The target is a thioredoxin family protein from Actinomycetota.

Target sequence: MSQTVITVFSRHGCHLCDVAVETLESMKVELDYSIDIKYIDGDAELENLYGEQVPVTQIDGEHHDFWRVDPERFRACLERHRQRQ

Starting antibody Fv, numbered sequentially along each chain: VH: EVQLVESGGGLVQPGGSLKLSCAASGFTFKYRFINWVRQAPGKGLEWVARILSKVFNYDTYYADSVKDRFTISRDDSKNTAYLQMNNLKTEDTAVYYCARLSSKYGRALAYWGQGTLVTVSS VL: QTVVTQEPSLTVSPGGTVTLTCGSSTGAITDEHIANWVQQKPGQAPRGLIGSTKYKASGTPARFSGSLLGGKAALTLSGVQPEDEAEYYCLLMQVSSNVFGGGTKLTVL

Every structure described here, and every gain, loss or lack of change, is computed rather than measured.

Step 1 is heavy Ser103Gly in CDR-H3, and predicted affinity rises. The serine only grazes target Glu52, whereas the glycine hydrogen-bonds to it through its backbone. Heavy Lys104 also gains a salt bridge with target Glu47, and heavy Arg107 a hydrogen bond to the backbone of target Glu52. Removing the side chain may let the loop settle closer. The mutation is kept.

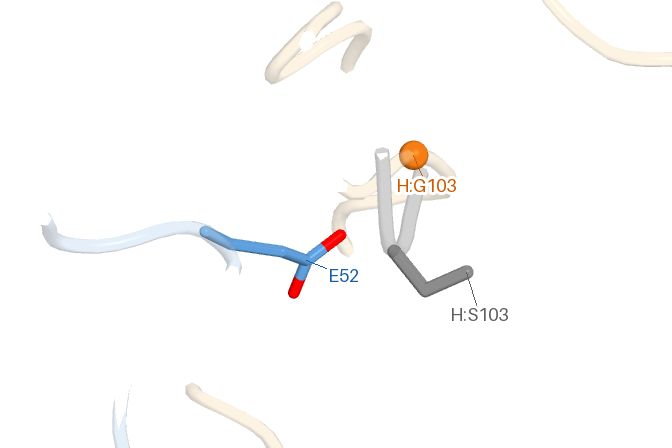
Heavy Ser103Gly beside target Glu52, with the old side chain in gray, the new residue in orange and the target in blue. Throughout, dashed lines are the polar contacts of just the one model drawn; a bond that most other predictions lack is treated as absent in the text.

Step 2, heavy Tyr31Met + Arg32Asn + Ser102Ala, is predicted to bind worse than the best design so far. In CDR-H1, Met31 still touches target Asn48 but not Leu49, and neutral Asn32 cannot keep the salt bridge to target Glu52. Heavy position 102 loses its backbone hydrogen bond to the same glutamate. Any of these losses could contribute, and all three mutations are dropped.

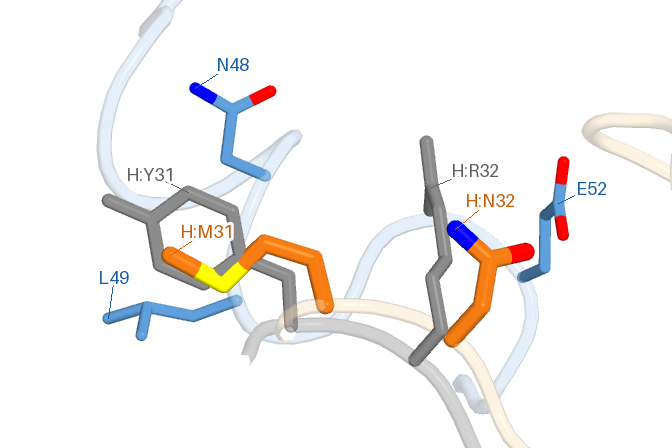
Heavy Tyr31Met + Arg32Asn with target Asn48, Leu49 and Glu52.

Step 3 combines heavy Arg32Lys + light Glu32Asp and is expected to help. Lysine preserves the positive charge and the salt bridge with target Glu52. In CDR-L1, the shorter aspartate trades contact with target Leu16 for a hydrogen bond to His15 and contact with Val19. Both mutations carry forward, their separate effects unknown.

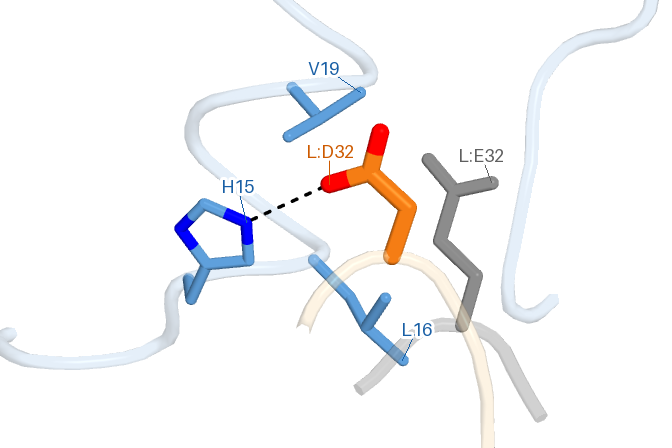
Light Glu32Asp with target His15, Leu16 and Val19.

With heavy Ser102Thr + Gly103Asn in step 4, predicted affinity falls sharply. Threonine, like serine, hardly reaches target Glu52. Asparagine loses glycine's backbone hydrogen bond and only brushes target Arg11, Gly51 and Glu52, while heavy Tyr105 loses its bond to the backbone of target His12. This stretch of CDR-H3 may have little room for larger side chains. Neither mutation is kept.

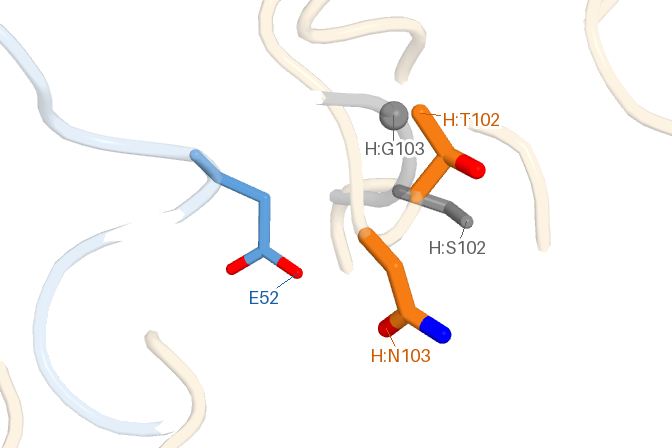
Heavy Ser102Thr + Gly103Asn near target Glu52, with the old binder superimposed on the new pose.

Step 5, light Met93Phe in CDR-L3, is predicted to impair binding. Either side chain lies against target Trp67, but with phenylalanine present, heavy Arg50 and Arg107 lose their contact with that tryptophan. A rigid ring may crowd a site that flexible methionine can share. Methionine stays.

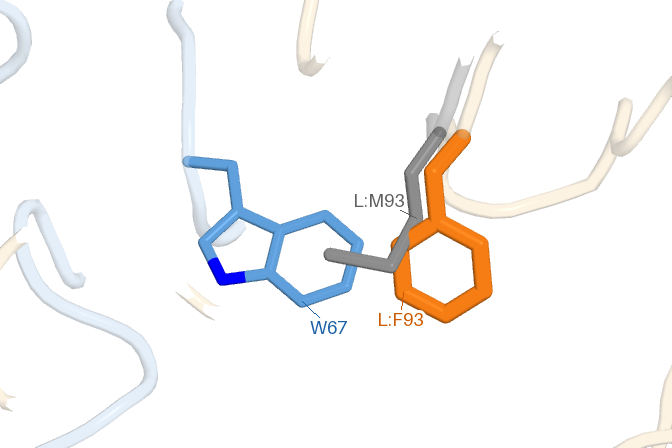
Light Met93Phe against target Trp67.

In step 6, light Met93Leu + Val95Pro leaves predicted affinity about the same. Leucine maintains the contact with target Trp67, and proline reaches target Trp67 and Arg68 as well as the Phe66 that valine touches. The wider contact brings no evident benefit, so the pair is set aside.

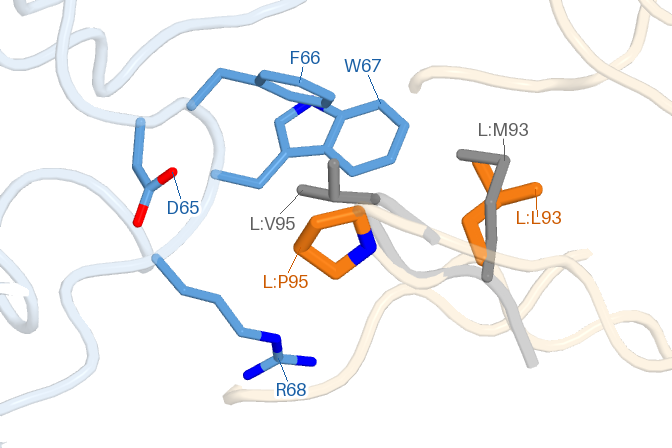
Light Met93Leu + Val95Pro with target Asp65, Phe66, Trp67 and Arg68.

Step 7 puts heavy Arg50Glu + Phe56His into CDR-H2 and is predicted to diminish binding greatly. Heavy Phe56 nestles among target Tyr50, Gln53, Val56, His63 and Phe66. Histidine hydrogen-bonds to Gln53 and His63 there but gives up the rings of Tyr50 and Phe66. Heavy Glu50 loses arginine's contact with target Trp67, and CDR-H3 loosens at target Gly13, Cys14 and Glu52. Polar bonds seem a poor substitute for aromatic packing, although the charge reversal could also be responsible. Both are discarded.

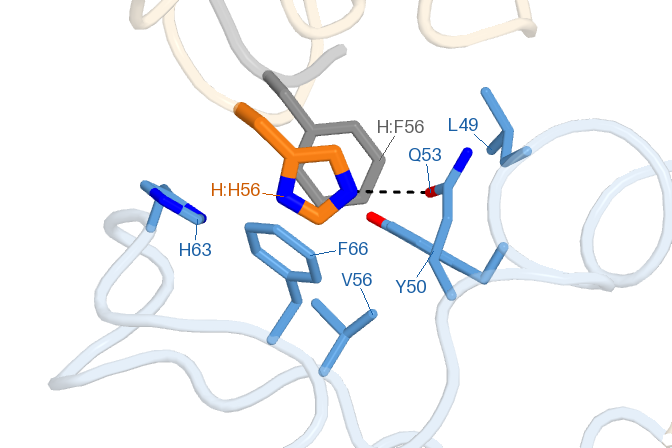
Heavy Phe56His among target Leu49, Tyr50, Gln53, Val56, His63 and Phe66.

Light Asp31Thr, in step 8, is expected neither to help nor to hurt. Threonine stays against target His15 and adds a hydrogen bond to it, which may merely replace a bond to water. The aspartate remains.

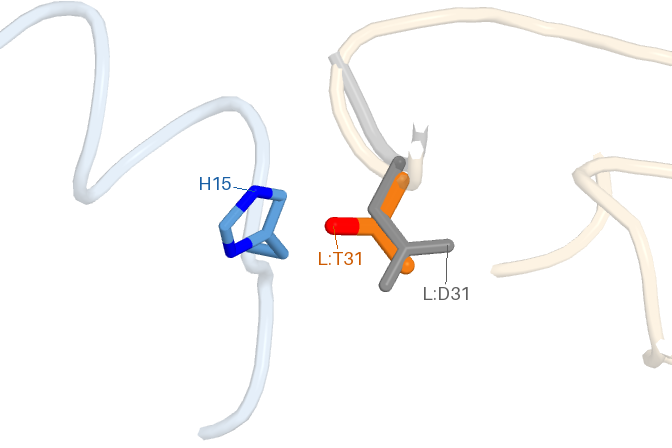
Light Asp31Thr beside target His15.

Step 9 is heavy Arg107Met + light Gln94Met, which is expected to hurt. The arginine hydrogen-bonds to the backbone of target Glu52 and Val54. Methionine rests against target Glu52 and Trp67, but its side chain cannot donate those bonds. Light position 94 scarcely meets target Trp67 either way. The lost bonds are the likelier cause, despite new contacts elsewhere, though the mutations are not tested apart. Both are dropped.

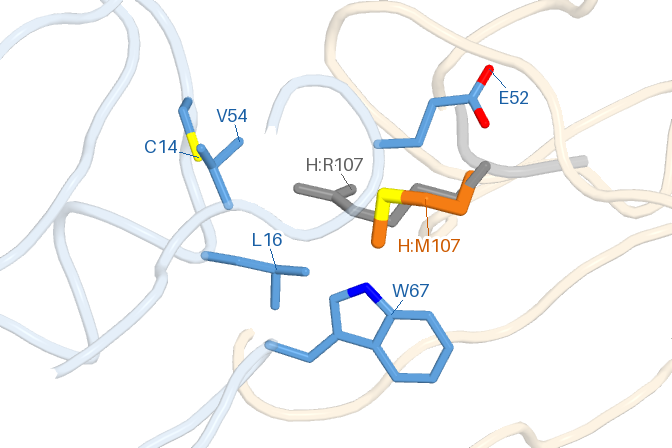
Heavy Arg107Met with target Cys14, Leu16, Glu52, Val54 and Trp67.

In step 10, the design with heavy Leu101Lys + light Val95Tyr is predicted to bind far worse. Lysine still touches target Trp67, but brings a charge into a hydrophobic contact. Tyrosine leaves target Phe66 for Asp65 and Arg73, hydrogen-bonding to the latter. Burying the charge or leaving Phe66 may outweigh the new contacts, and the pair is rejected.

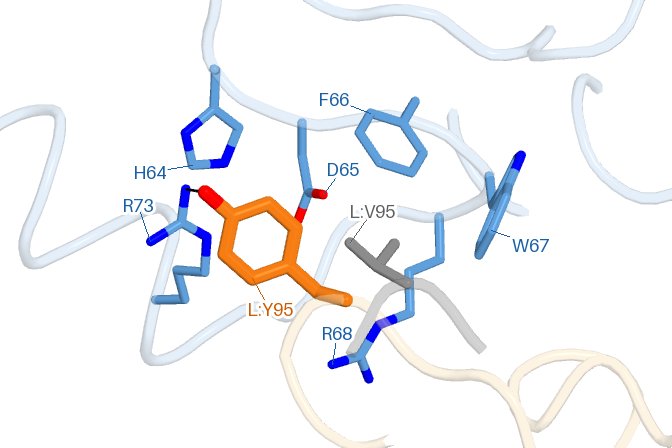
Light Val95Tyr with target His64, Asp65, Phe66, Trp67, Arg68 and Arg73.

Step 11 makes heavy Lys104Trp, and predicted affinity falls steeply. Tryptophan removes a positive charge from beside target Arg11 and lies against Arg11 and Gly51. However, heavy Gly103 loses its hydrogen bond to target Glu52, heavy Tyr105 its contact with target Arg11, and heavy Arg50 its contact with target Trp67. The bulky ring probably displaces the loop, costing more than any relief of repulsion. Lysine stays.

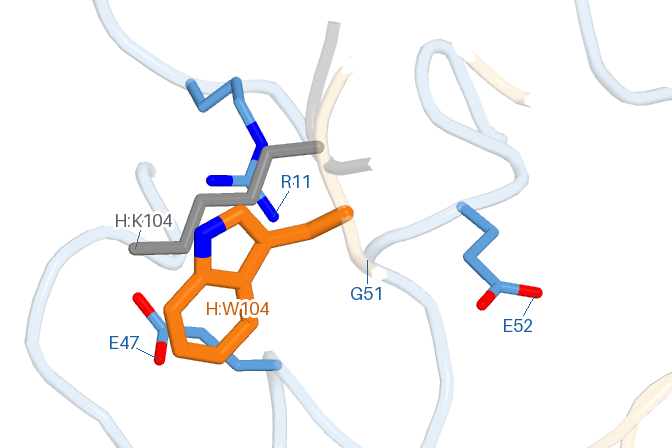
Heavy Lys104Trp with target Arg11, Glu47, Gly51 and Glu52.

Step 12, heavy Leu52Glu + light Ser96Arg + light Asn98Met, is predicted to boost binding. Where serine has no lasting contact, light Arg96 forms a salt bridge with target Asp65 and lies against target Arg73 despite their like charges. Heavy Glu52 touches target Phe66 as leucine does, and light position 98 remains without a stable contact. Heavy Arg107 gains packing against target Glu52, while heavy Gly103 loses its bond to that residue and heavy Arg50 leaves target Trp67. The salt bridge is a plausible source of the gain, but is not isolated. All three mutations join the best design so far.

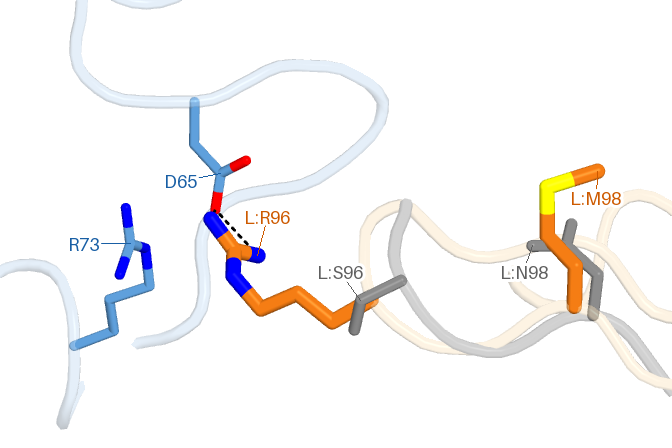
Light Ser96Arg + Asn98Met with target Asp65 and Arg73.

Step 13 repeats light Asp31Thr on this new background, and predicted affinity holds level. Threonine again hydrogen-bonds to target His15, and light Asp32 regains its own bond to that residue, while heavy Lys32 loses packing against target Glu52. Extra bonding at this histidine seems to count for little, and the mutation is not kept.

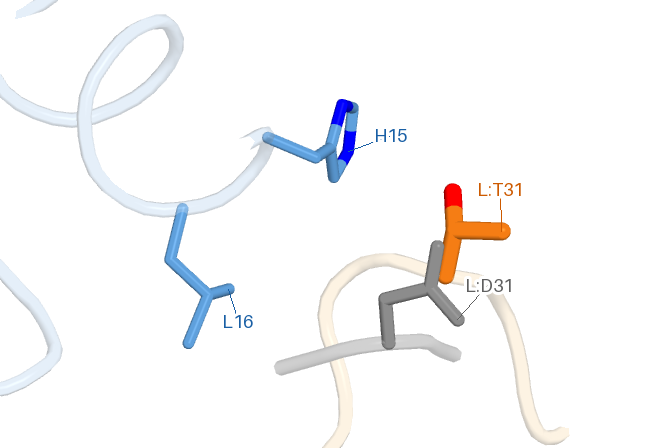
Light Asp31Thr with target His15 and Leu16.

Step 14 tests light Met93Leu alone, with essentially no change in predicted binding. Leucine takes over the contact with target Trp67, and light Asp32 and Val95 between them add contacts to target His15 and Arg68. Either aliphatic side chain apparently fits where phenylalanine does less well. Methionine is retained.

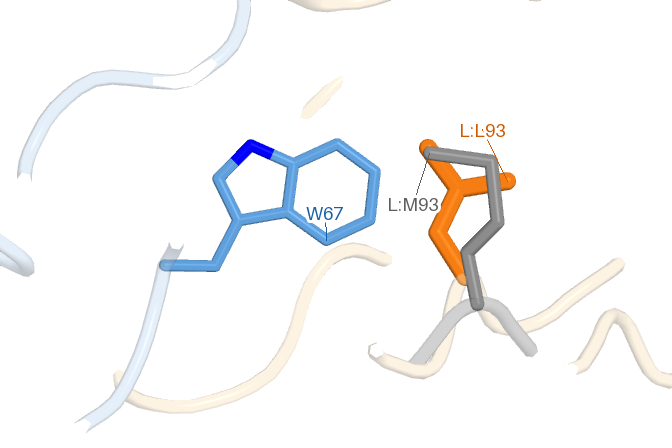
Light Met93Leu against target Trp67.

Heavy Phe56Val + Lys104Thr, in step 15, is predicted to impair binding severely. Of the target pocket that phenylalanine fills, the small valine reaches only His63. Threonine gives up the salt bridge with target Glu47 and the contact with Arg11. Heavy Lys32 loses its salt bridge and heavy Tyr105 its hydrogen bond, although heavy Gly103 recovers its bond to target Glu52. An underfilled pocket and lost charge pairs probably both contribute. The pair is dropped.

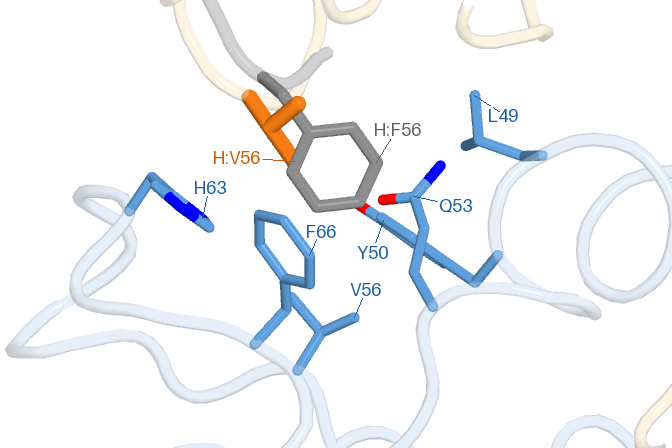
Heavy Phe56Val among target Leu49, Tyr50, Gln53, Val56, His63 and Phe66.

Step 16, heavy Tyr105His, is predicted to bind about as well as the best design so far. Tyrosine covers target Arg11, Gly13 and Cys14 and hydrogen-bonds to the backbone of His12, whereas histidine keeps only Arg11. The contacts do not explain why this costs so little. Tyrosine stays.

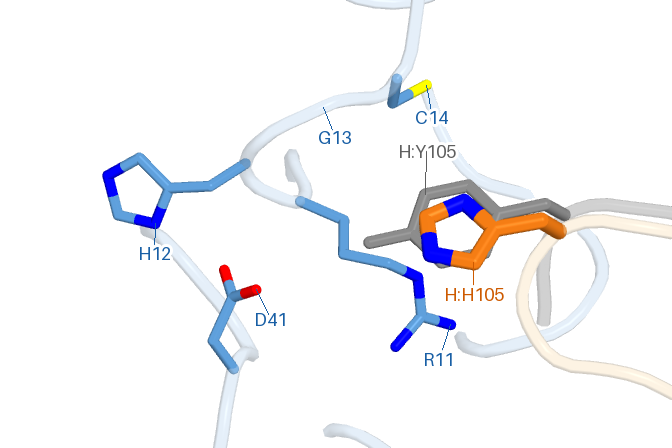
Heavy Tyr105His with target Arg11, His12, Gly13, Cys14 and Asp41.

In step 17, heavy Asn57Glu makes no clear difference to predicted affinity. Both side chains merely skim target His63 from CDR-H2, so the added charge appears to find no firm partner. The mutation is not adopted.

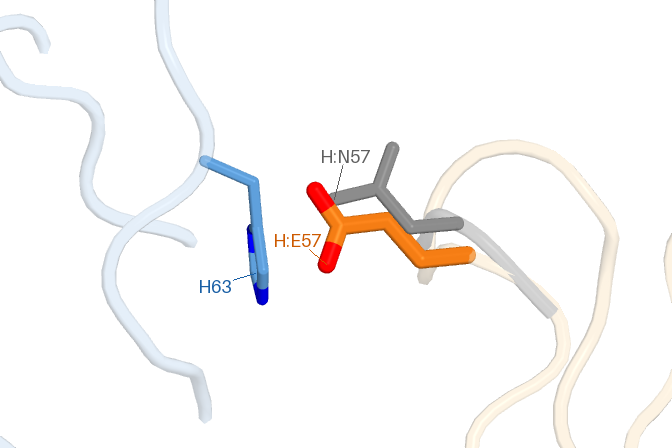
Heavy Asn57Glu beside target His63.

The best design overall comes from step 12 and is predicted to bind far better than the start, with a confidently modelled interface. It carries heavy Arg32Lys + Leu52Glu + Ser103Gly and light Glu32Asp + Ser96Arg + Asn98Met.

Final sequence: VH: EVQLVESGGGLVQPGGSLKLSCAASGFTFKYKFINWVRQAPGKGLEWVARIESKVFNYDTYYADSVKDRFTISRDDSKNTAYLQMNNLKTEDTAVYYCARLSGKYGRALAYWGQGTLVTVSS VL: QTVVTQEPSLTVSPGGTVTLTCGSSTGAITDDHIANWVQQKPGQAPRGLIGSTKYKASGTPARFSGSLLGGKAALTLSGVQPEDEAEYYCLLMQVRSMVFGGGTKLTVL

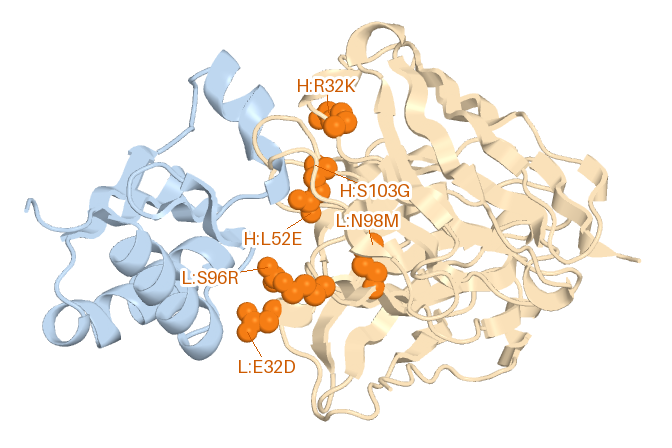
The whole final complex, with the target in pale blue, the binder in pale orange and the side chains that differ from the start as orange spheres.

The predictions favor a binder that covers the target's aromatic residues and meets its acidic ones with positive charge. For packing, they favor phenylalanine at heavy 56, in the pocket lined by target Tyr50 and Phe66, with heavy Phe33 and light Val95 also against target Phe66. Around target Trp67 they favor aliphatic side chains: leucine at heavy 101 and methionine or leucine at light 93.

For charge, the favored arrangement sets heavy Arg100 and a lysine or arginine at heavy 32 against target Glu52, heavy Lys104 near target Glu47, and light Arg96 against target Asp65. Heavy Arg107 bonds to the target backbone. Glycine is preferred at heavy 103, the only gain traced to a single mutation, while many of the other preferences are inferred from combined changes.

The predictions argue against added bulk at heavy 102 to 104 and a phenyl ring at light 93. Combinations that shrink heavy 56 or make it polar, neutralize heavy 32 or 107, or put a charge at heavy 101 also fare poorly. Light 31 and heavy 57 and 105 tolerate the substitutions tried, and an extra hydrogen bond alone is no assurance of better predicted binding.